# Swaps in a minibinder against peptide-methionine (R)-S-oxide reductase

The target is peptide-methionine (R)-S-oxide reductase from Bacteroidota.

Target sequence: MKKYLPFVFIFLFILSCAKIQKPTSIMKNPYYSRTDKTTLNISNEEWKKILPADLYAVAREAATERPFTGKYNDFDVKGEYYCAVCGNHLFRSTAKFASSCGWPSFFEADKNGTTYKRDTSHGMERIEVLCKRCNSHLGHIFNDGPKPTGVRYCMNSISLDFEADD

Starting binder sequence: MLEQIQQKLQAIQQEYNQKAQQYQQIVQQYEQAEKSGDEKKAEKLEKILDKMIEQLLKMQDWAEQLQDIIQQLEAQ

A model of the two together, with the target as the first chain:
């Protein structure tokens, strides 16, 4: 008898592992790791000494890069997206879609990639998306995304580090 | 925003339940084809079942992602 199990009535935690990671550690940033999942609790004062100023402004001070200027906005290469600050895996290219918003857009994130906070800072309620490992600002999530999820992760390109498929 | 994400989750859960019911029906047809020795039908149904398993697992991942977002926002 074949091993077909009924799927009715049970949501199981199923961990999907896409393990194509090359270390791209920068010798000046000792916390960058694509394999270490340990949560980082590093002060902004320390990040400011380590990160390039434009990355620091977005990642730690929640600045937003200008629309249509990011290198991943019109980017369609197959591969993996990581947090530019700490190397945490965030998105795969299969979840990326073209949108007219001016920032790279994804409909699905890695289960261990992101965390969320309410954001009312500009007179409107948005949902901020943070890196789950280092708590860096990545962008926002919206409810106007495509199927299958219906959500749109609207990300700053500078917050992302890309690794192409072989 | 939270209410709209909850609606997206409900839509995925409904689609999942419908596909899970179809999956169960096809499992029964597969078992009957094996019992009757209809290897050609059993092979066809096996390919369908394998694809449905991939889709159900992916729907489960999407639902868990939306549920995680909802739970985090409700805790704030």
């Amino acid at each position: 008898m074949k091993k077909y199990l009924p799927f009715v009535f049970i949501f199981l935690f199923i961990l999907s592992c896409a393990k194509i990671q090359k270390p791209t550690s920068i010798m000046k940033n000792p916390y960058y790791s694509r394999t270490d999942k340990t949560t980082l609790n590093i002060s902004n004062e320390e990040w400011k000494k380590i990160l390039p100023a434009d990355l620091y402004a977005v990642a730690r001070e929640a600045a937003t890069e200008r629309p249509f200027t990011g290198k991943y906005n019109d980017f369609d290469v197959k591969g993996e997206y990581y947090c530019a600050v700490c190397g945490n895996h965030l998105f795969r290219s299969t979840a990326k879609f073209a949108s007219s918003c001016g920032w790279p857009s994804f409909f699905e994130a890695d289960k261990n990639g992101t965390t969320y906070k309410r954001d009312t800072s500009h007179g409107m309620e948005r949902i901020e998306v943070l890196c789950k490992r280092c708590n860096s600002h990545l962008g926002h999530i919206f409810n106007d995304g495509p199927k299958p999820t219906g959500v749109r992760y609207c990300m700053n390109s500078i917050s992302l580090d890309f690794e192409a498929d072989d | 925003m939270l209410e709209q994400i909850q609606q997206k989750l409900q839509a995925i859960q409904q689609e999942y339940n419908q596909k899970a019911q179809q999956y169960q029906q096809i499992v029964q047809q597969y078992e009957q084809a094996e019992k009757s020795g209809d290897e050609k039908k059993a092979e066809k149904l096996e390919k369908i079942l394998d694809k449905m398993i991939e889709q159900l697992l992916k729907m489960q991942d999407w639902a868990e992602q939306l549920q995680d977002i909802i739970q985090q926002l409700e805790a704030q």

Every structure and binding outcome here is a computer prediction, not a measurement.

Trial 1. Q24Y replaces a glutamine in the binder's first helix that only grazes target P6. In the prediction, the swap renders the binder less sticky toward the target than the starting design. The variant has no reliable pose, so contacts cannot explain the loss.

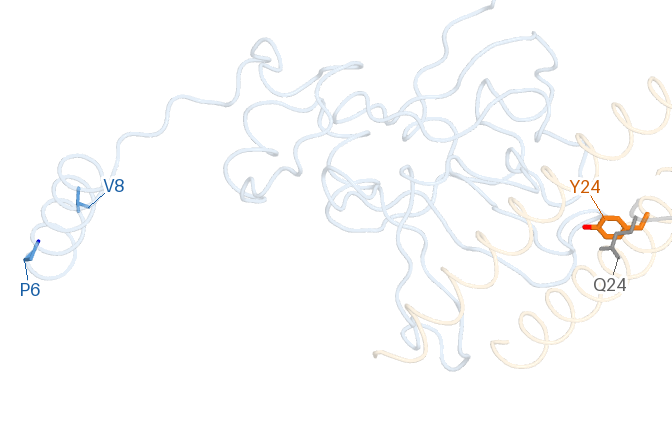
Q24Y near target P6 and V8, with the old side chain gray, the new one orange and target residues blue. Dashes in these pictures mark polar contacts in a single prediction; the text goes by what most predictions agree on, which may be fewer bonds.

Trial 2. Q60M changes a glutamine in the binder's second helix that brushes target I10 and F11. Think of it as a downgrade to predicted binding. Methionine might seem suited to these greasy neighbors, but the complex is too uncertain to show any new packing.

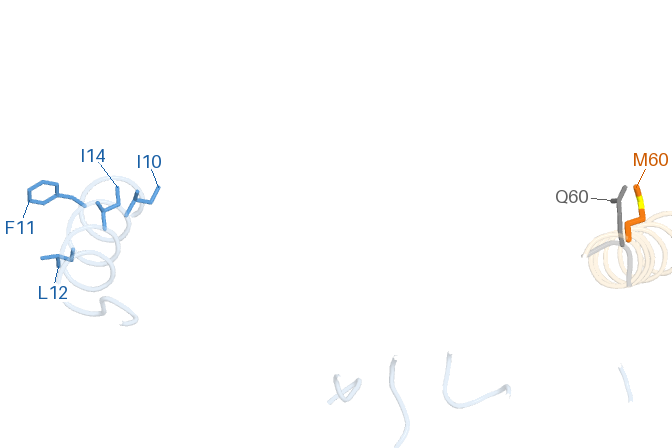
Q60M near target I10, F11, L12 and I14.

Trial 3. E46M removes a helix 2 glutamate in faint contact with target Y4. Here's what it does to this binder: it lowers predicted affinity. No dependable pose emerges, and the cause stays open.

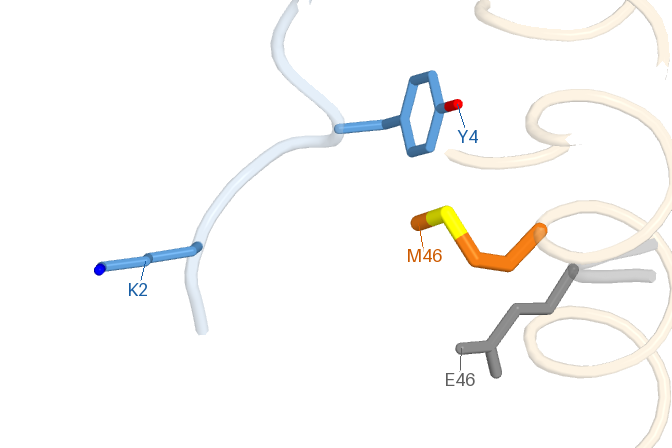
E46M near target K2 and Y4.

Trial 4. Q65H alters a helix 2 glutamine that rests against target E108 and hydrogen-bonds to target Y153. The computed outcome is no real change in binding, so the starting design stays. H65 keeps the Y153 bond and leans on target A109, while binder E15 gains a salt bridge to target K147. Histidine probably fills the same polar role as glutamine.

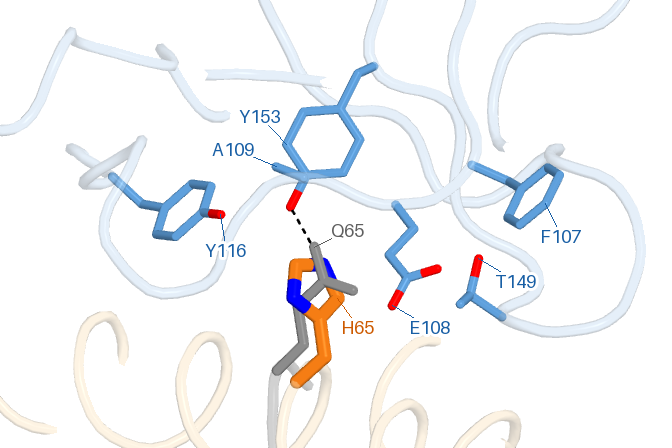
Q65H among target residues including E108, A109 and Y153.

Trial 5. Y30I/Q60M replaces a helix 1 tyrosine lying against target Y4, along with the glutamine near target I10 and F11. The modeled complex suggests that the pair loosens binding versus the best design so far. The pose is unreliable, and since Q60M also loses alone, the effect of Y30I is unknown.

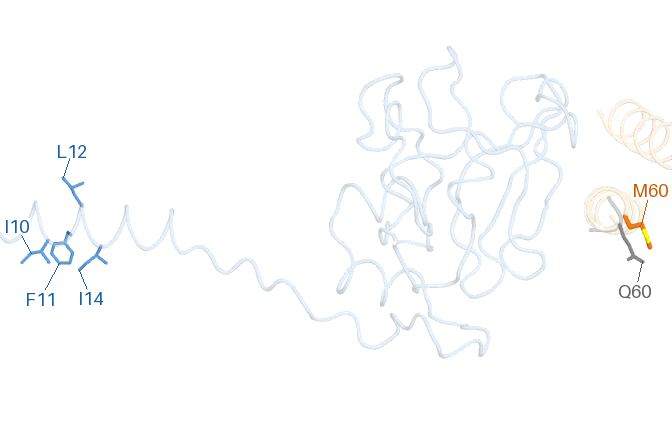
Q60M, from Y30I/Q60M, near target I10, F11, L12 and I14.

Trial 6. I69W enlarges a helix 2 isoleucine that sits against target Y116. The swap is predicted to render the binder far less sticky. The variant cannot be placed with confidence; plausibly, tryptophan is too bulky to fit between the helix and the target's strands.

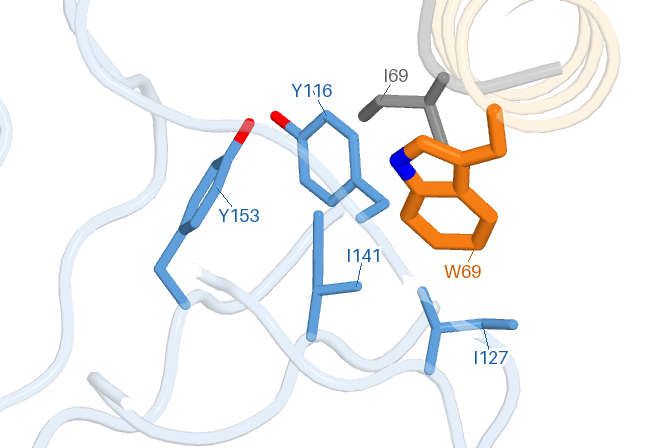
I69W near target Y116, I127, I141 and Y153.

Trial 7. L57Y changes a helix 2 leucine in contact with target F7. Think of it as an upgrade to predicted binding, and the new best design so far. Y57 holds no steady target contact. Elsewhere, binder E15 gains its salt bridge to target K147, and binder Q76 stops touching target K117. These contacts do not readily explain the gain, which may be indirect.

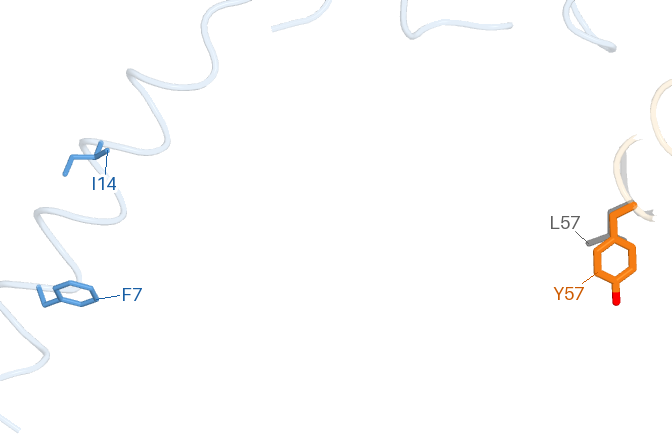
L57Y near target F7 and I14.

Trial 8. L66Y, made with L57Y in place, replaces the helix 2 leucine resting on target V151. Here's what it does: it sharply lowers predicted affinity. No trustworthy pose remains. The longer, rigid tyrosine may crowd the target loop that carries V151.

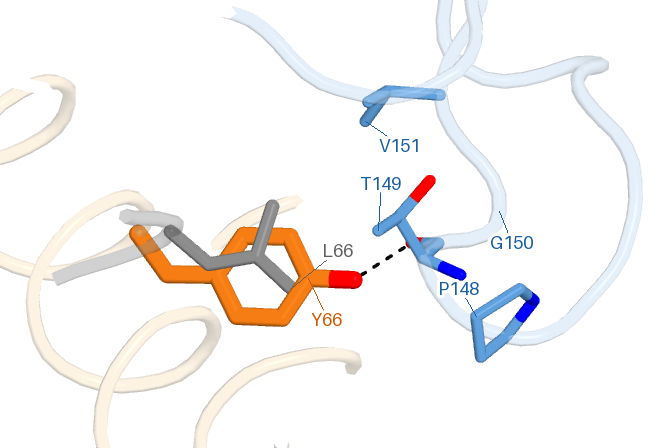
L66Y near target P148, T149, G150 and V151.

Trial 9. Q76R changes the binder's last residue, which hydrogen-bonds to the backbone of target Y116 and R118. The predicted outcome is a large loss of binding. The new pose is uncertain, but arginine lacks the amide that lets glutamine both donate and accept bonds along a strand. Its charge may also be repelled by target K117 and R118.

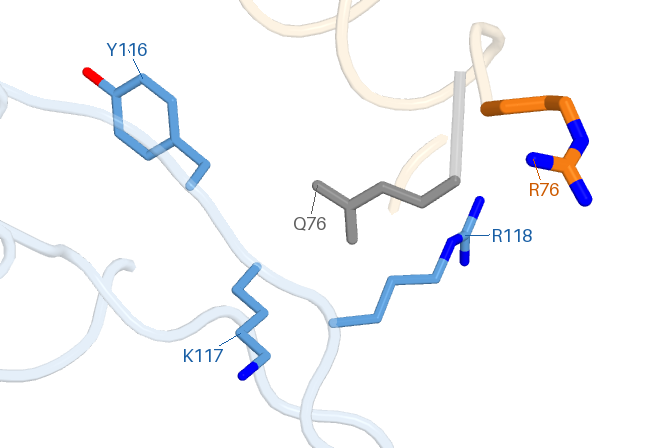
Q76R near target Y116, K117 and R118, with the variant laid onto the earlier design's pose.

Trial 10. Q72L replaces a helix 2 glutamine that lies against target T115 and Y116 and hydrogen-bonds to the Y116 backbone. The modeled complex suggests looser binding than in the best design so far. L72 retains only the packing against Y116. Binder W62 also trades target E108 for T149 and V151, and binder E15 loses its salt bridge. The likely cost is the backbone bond, which a leucine side chain cannot make.

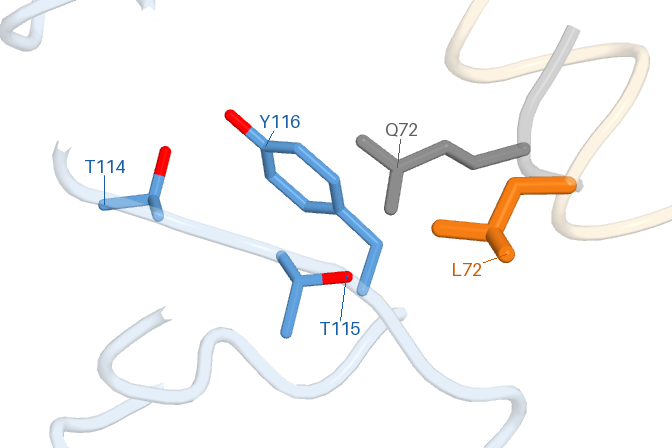
Q72L beside target T114, T115 and Y116.

Trial 11. Q4N/I12H changes two helix 1 residues: Q4 touches and hydrogen-bonds to target N143, and I12 skims target P148 and T149. In the prediction, the pair renders the binder less sticky. N4 still touches N143 but makes no bond, and H12 only grazes P148. Binder L66 loses target V151, and binder E15 its salt bridge. Asparagine may be too short for the bond, though neither swap is tested alone.

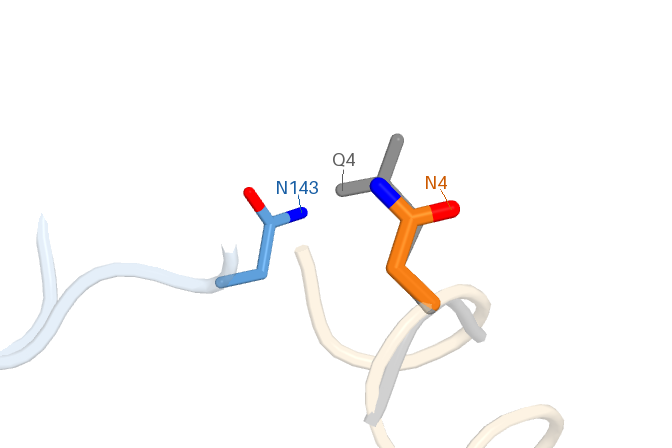
Q4N, from Q4N/I12H, beside target N143.

Trial 12. K8N shortens a helix 1 lysine that lies along target N143 and G150 and hydrogen-bonds to the N143 backbone. Think of it as neutral for predicted binding; it is not kept. N8 instead touches target T149 and bonds to its backbone, while binder E15 loses its salt bridge. One backbone bond seems to compensate for the other.

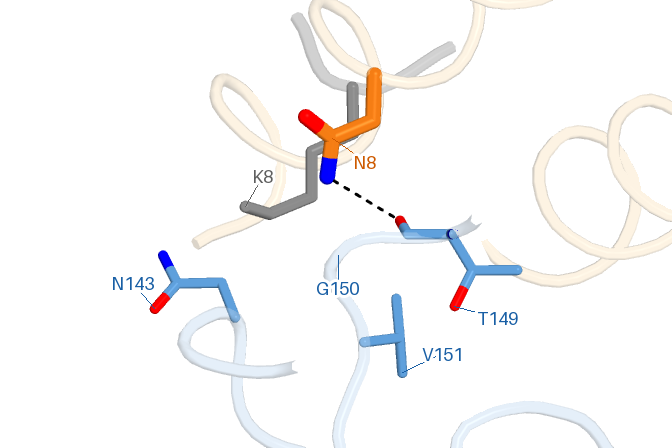
K8N near target N143, T149, G150 and V151.

Trial 13. I53Q/W62A changes two helix 2 residues. I53 has no stable target contact by now, while W62 hydrogen-bonds to target E108 and presses against E108, P148 and T149. Here's what the pair does: it raises predicted affinity, and both swaps join L57Y in the best design so far. A62 keeps the P148 and T149 contacts, and binder I69 now reaches target I141. The gain comes even though binder E15 loses its salt bridge and binder D61 nears the like-charged target E108. Removing the large ring may let the helix settle closer, but neither swap can be credited alone.

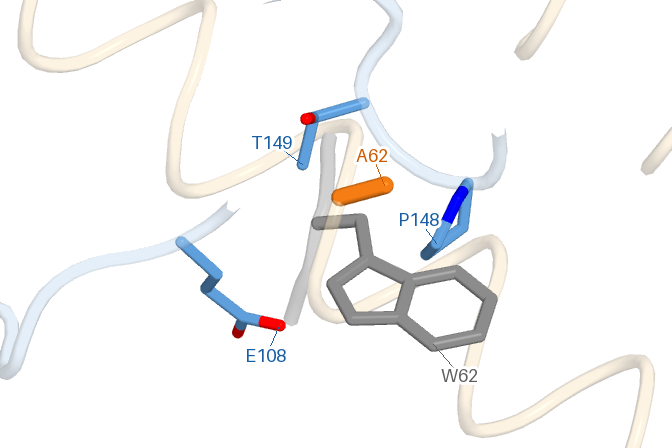
W62A, from I53Q/W62A, near target E108, P148 and T149.

Trial 14. M1H/L66S replaces the binder's first residue, nestled against target I127, F142 and N143, and the leucine on target V151. The computed outcome is a large loss of binding. No credible pose is found. Both swaps make a nonpolar contact residue polar, so either or both could be responsible.

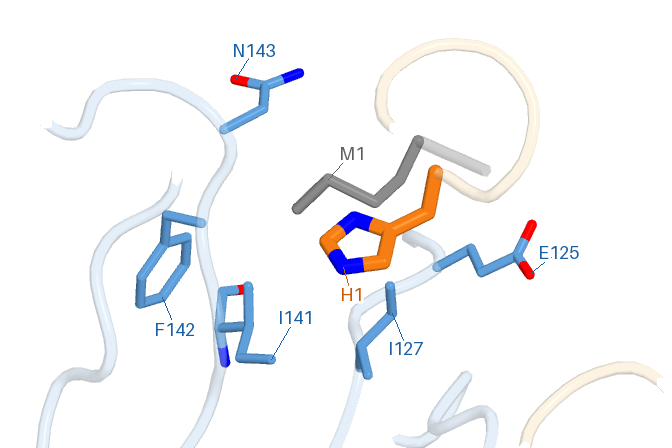
M1H near target I127, I141, F142 and N143, with the variant laid onto the earlier design's pose.

Trial 15. K8Q changes the lysine that contacts target G150 and bonds to the backbone of target N143. The modeled complex suggests that it loosens binding versus the best design so far. Q8 only brushes target P148, T149 and G150. Unlike N8, it finds no replacement backbone bond, which may explain the difference, although the two swaps are made on different designs.

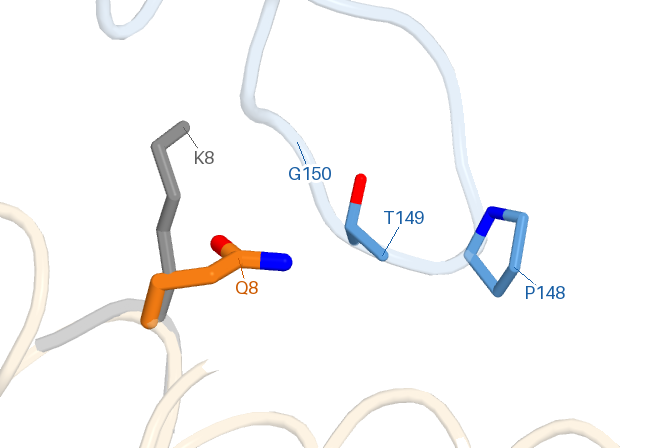
K8Q near target P148, T149 and G150, with the old binder laid onto the new pose.

Trial 16. Q65N shortens the helix 2 glutamine that now touches target T149 and hydrogen-bonds to target Y116, Y153 and the A109 backbone. The swap is predicted to render the binder stickier, and it is carried forward. N65 keeps the A109 and Y153 bonds, gives up Y116 and T149, and rests against target E108. A shorter amide may make the retained bonds with less crowding.

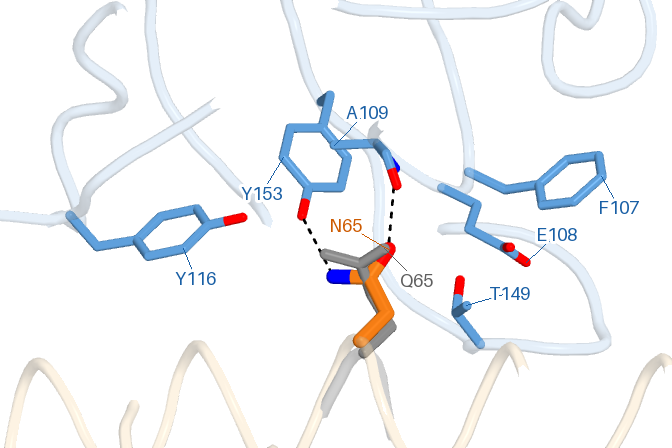
Q65N among target residues including E108, A109, Y116, T149 and Y153.

Trial 17. Q71D puts a negative charge at a helix 2 position with no lasting target contact. Think of it as a neutral swap for predicted binding; the best design so far stands. D71 does not engage the target either, which probably explains the indifference.

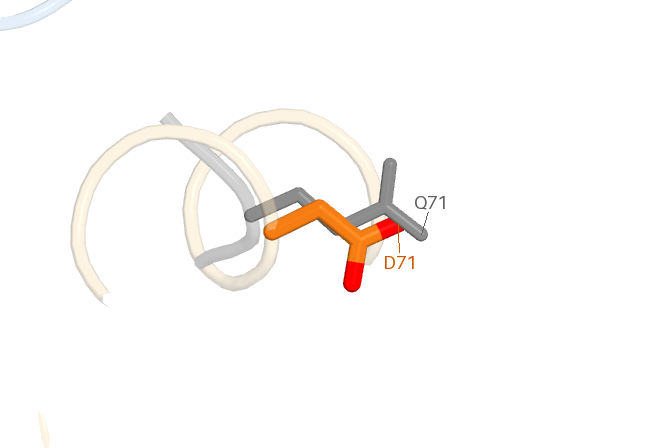
Q71D, with the old binder laid onto the new pose and no target residue close enough to draw.

The best design overall is I53Q/L57Y/W62A/Q65N. It is predicted to bind far better than the start, with a confidently modeled interface.

Final binder sequence: MLEQIQQKLQAIQQEYNQKAQQYQQIVQQYEQAEKSGDEKKAEKLEKILDKMQEQLYKMQDAAENLQDIIQQLEAQ

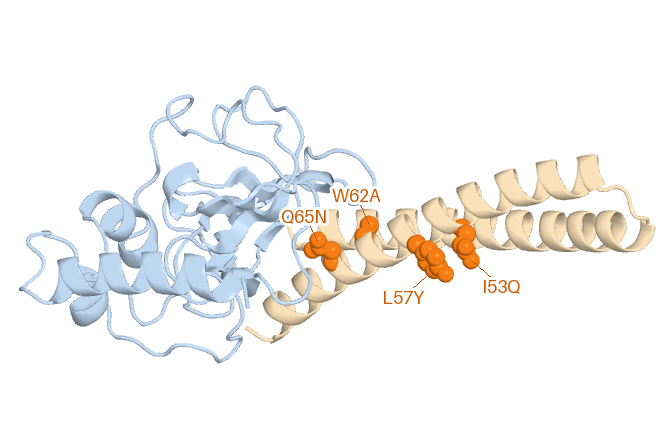
The final complex, with the target pale blue, the binder pale orange and side chains that differ from the start as orange spheres.

The predictions favor a binder that covers the target's strands around Y116, I127, I141 and Y153, and the loop from N143 to V151. Binder M1, L66, I69 and L73 supply nonpolar side chains of moderate size. Around them, the favored residues make hydrogen bonds, often to the target's backbone: binder Q4 to N143, K8 to N143 and G150, Q72 to Y116, and Q76 to Y116 and R118. Binder E64 adds a salt bridge to target K111, though it, like L73, is untested. A short amide is favored at binder position 65, as is alanine at 62 when paired with glutamine at 53. Tyrosine at 57 helps without a steady contact.

The predictions argue against large aromatics at binder positions 66 and 69, polar replacements at 1 and 66 together, arginine at 76, and swaps that leave 8 or 72 without a bond to the target's backbone. They also give no reward for the greasier residues tried at 24, 46 and 60, near the target's N-terminal segment, which is absent from the final interface.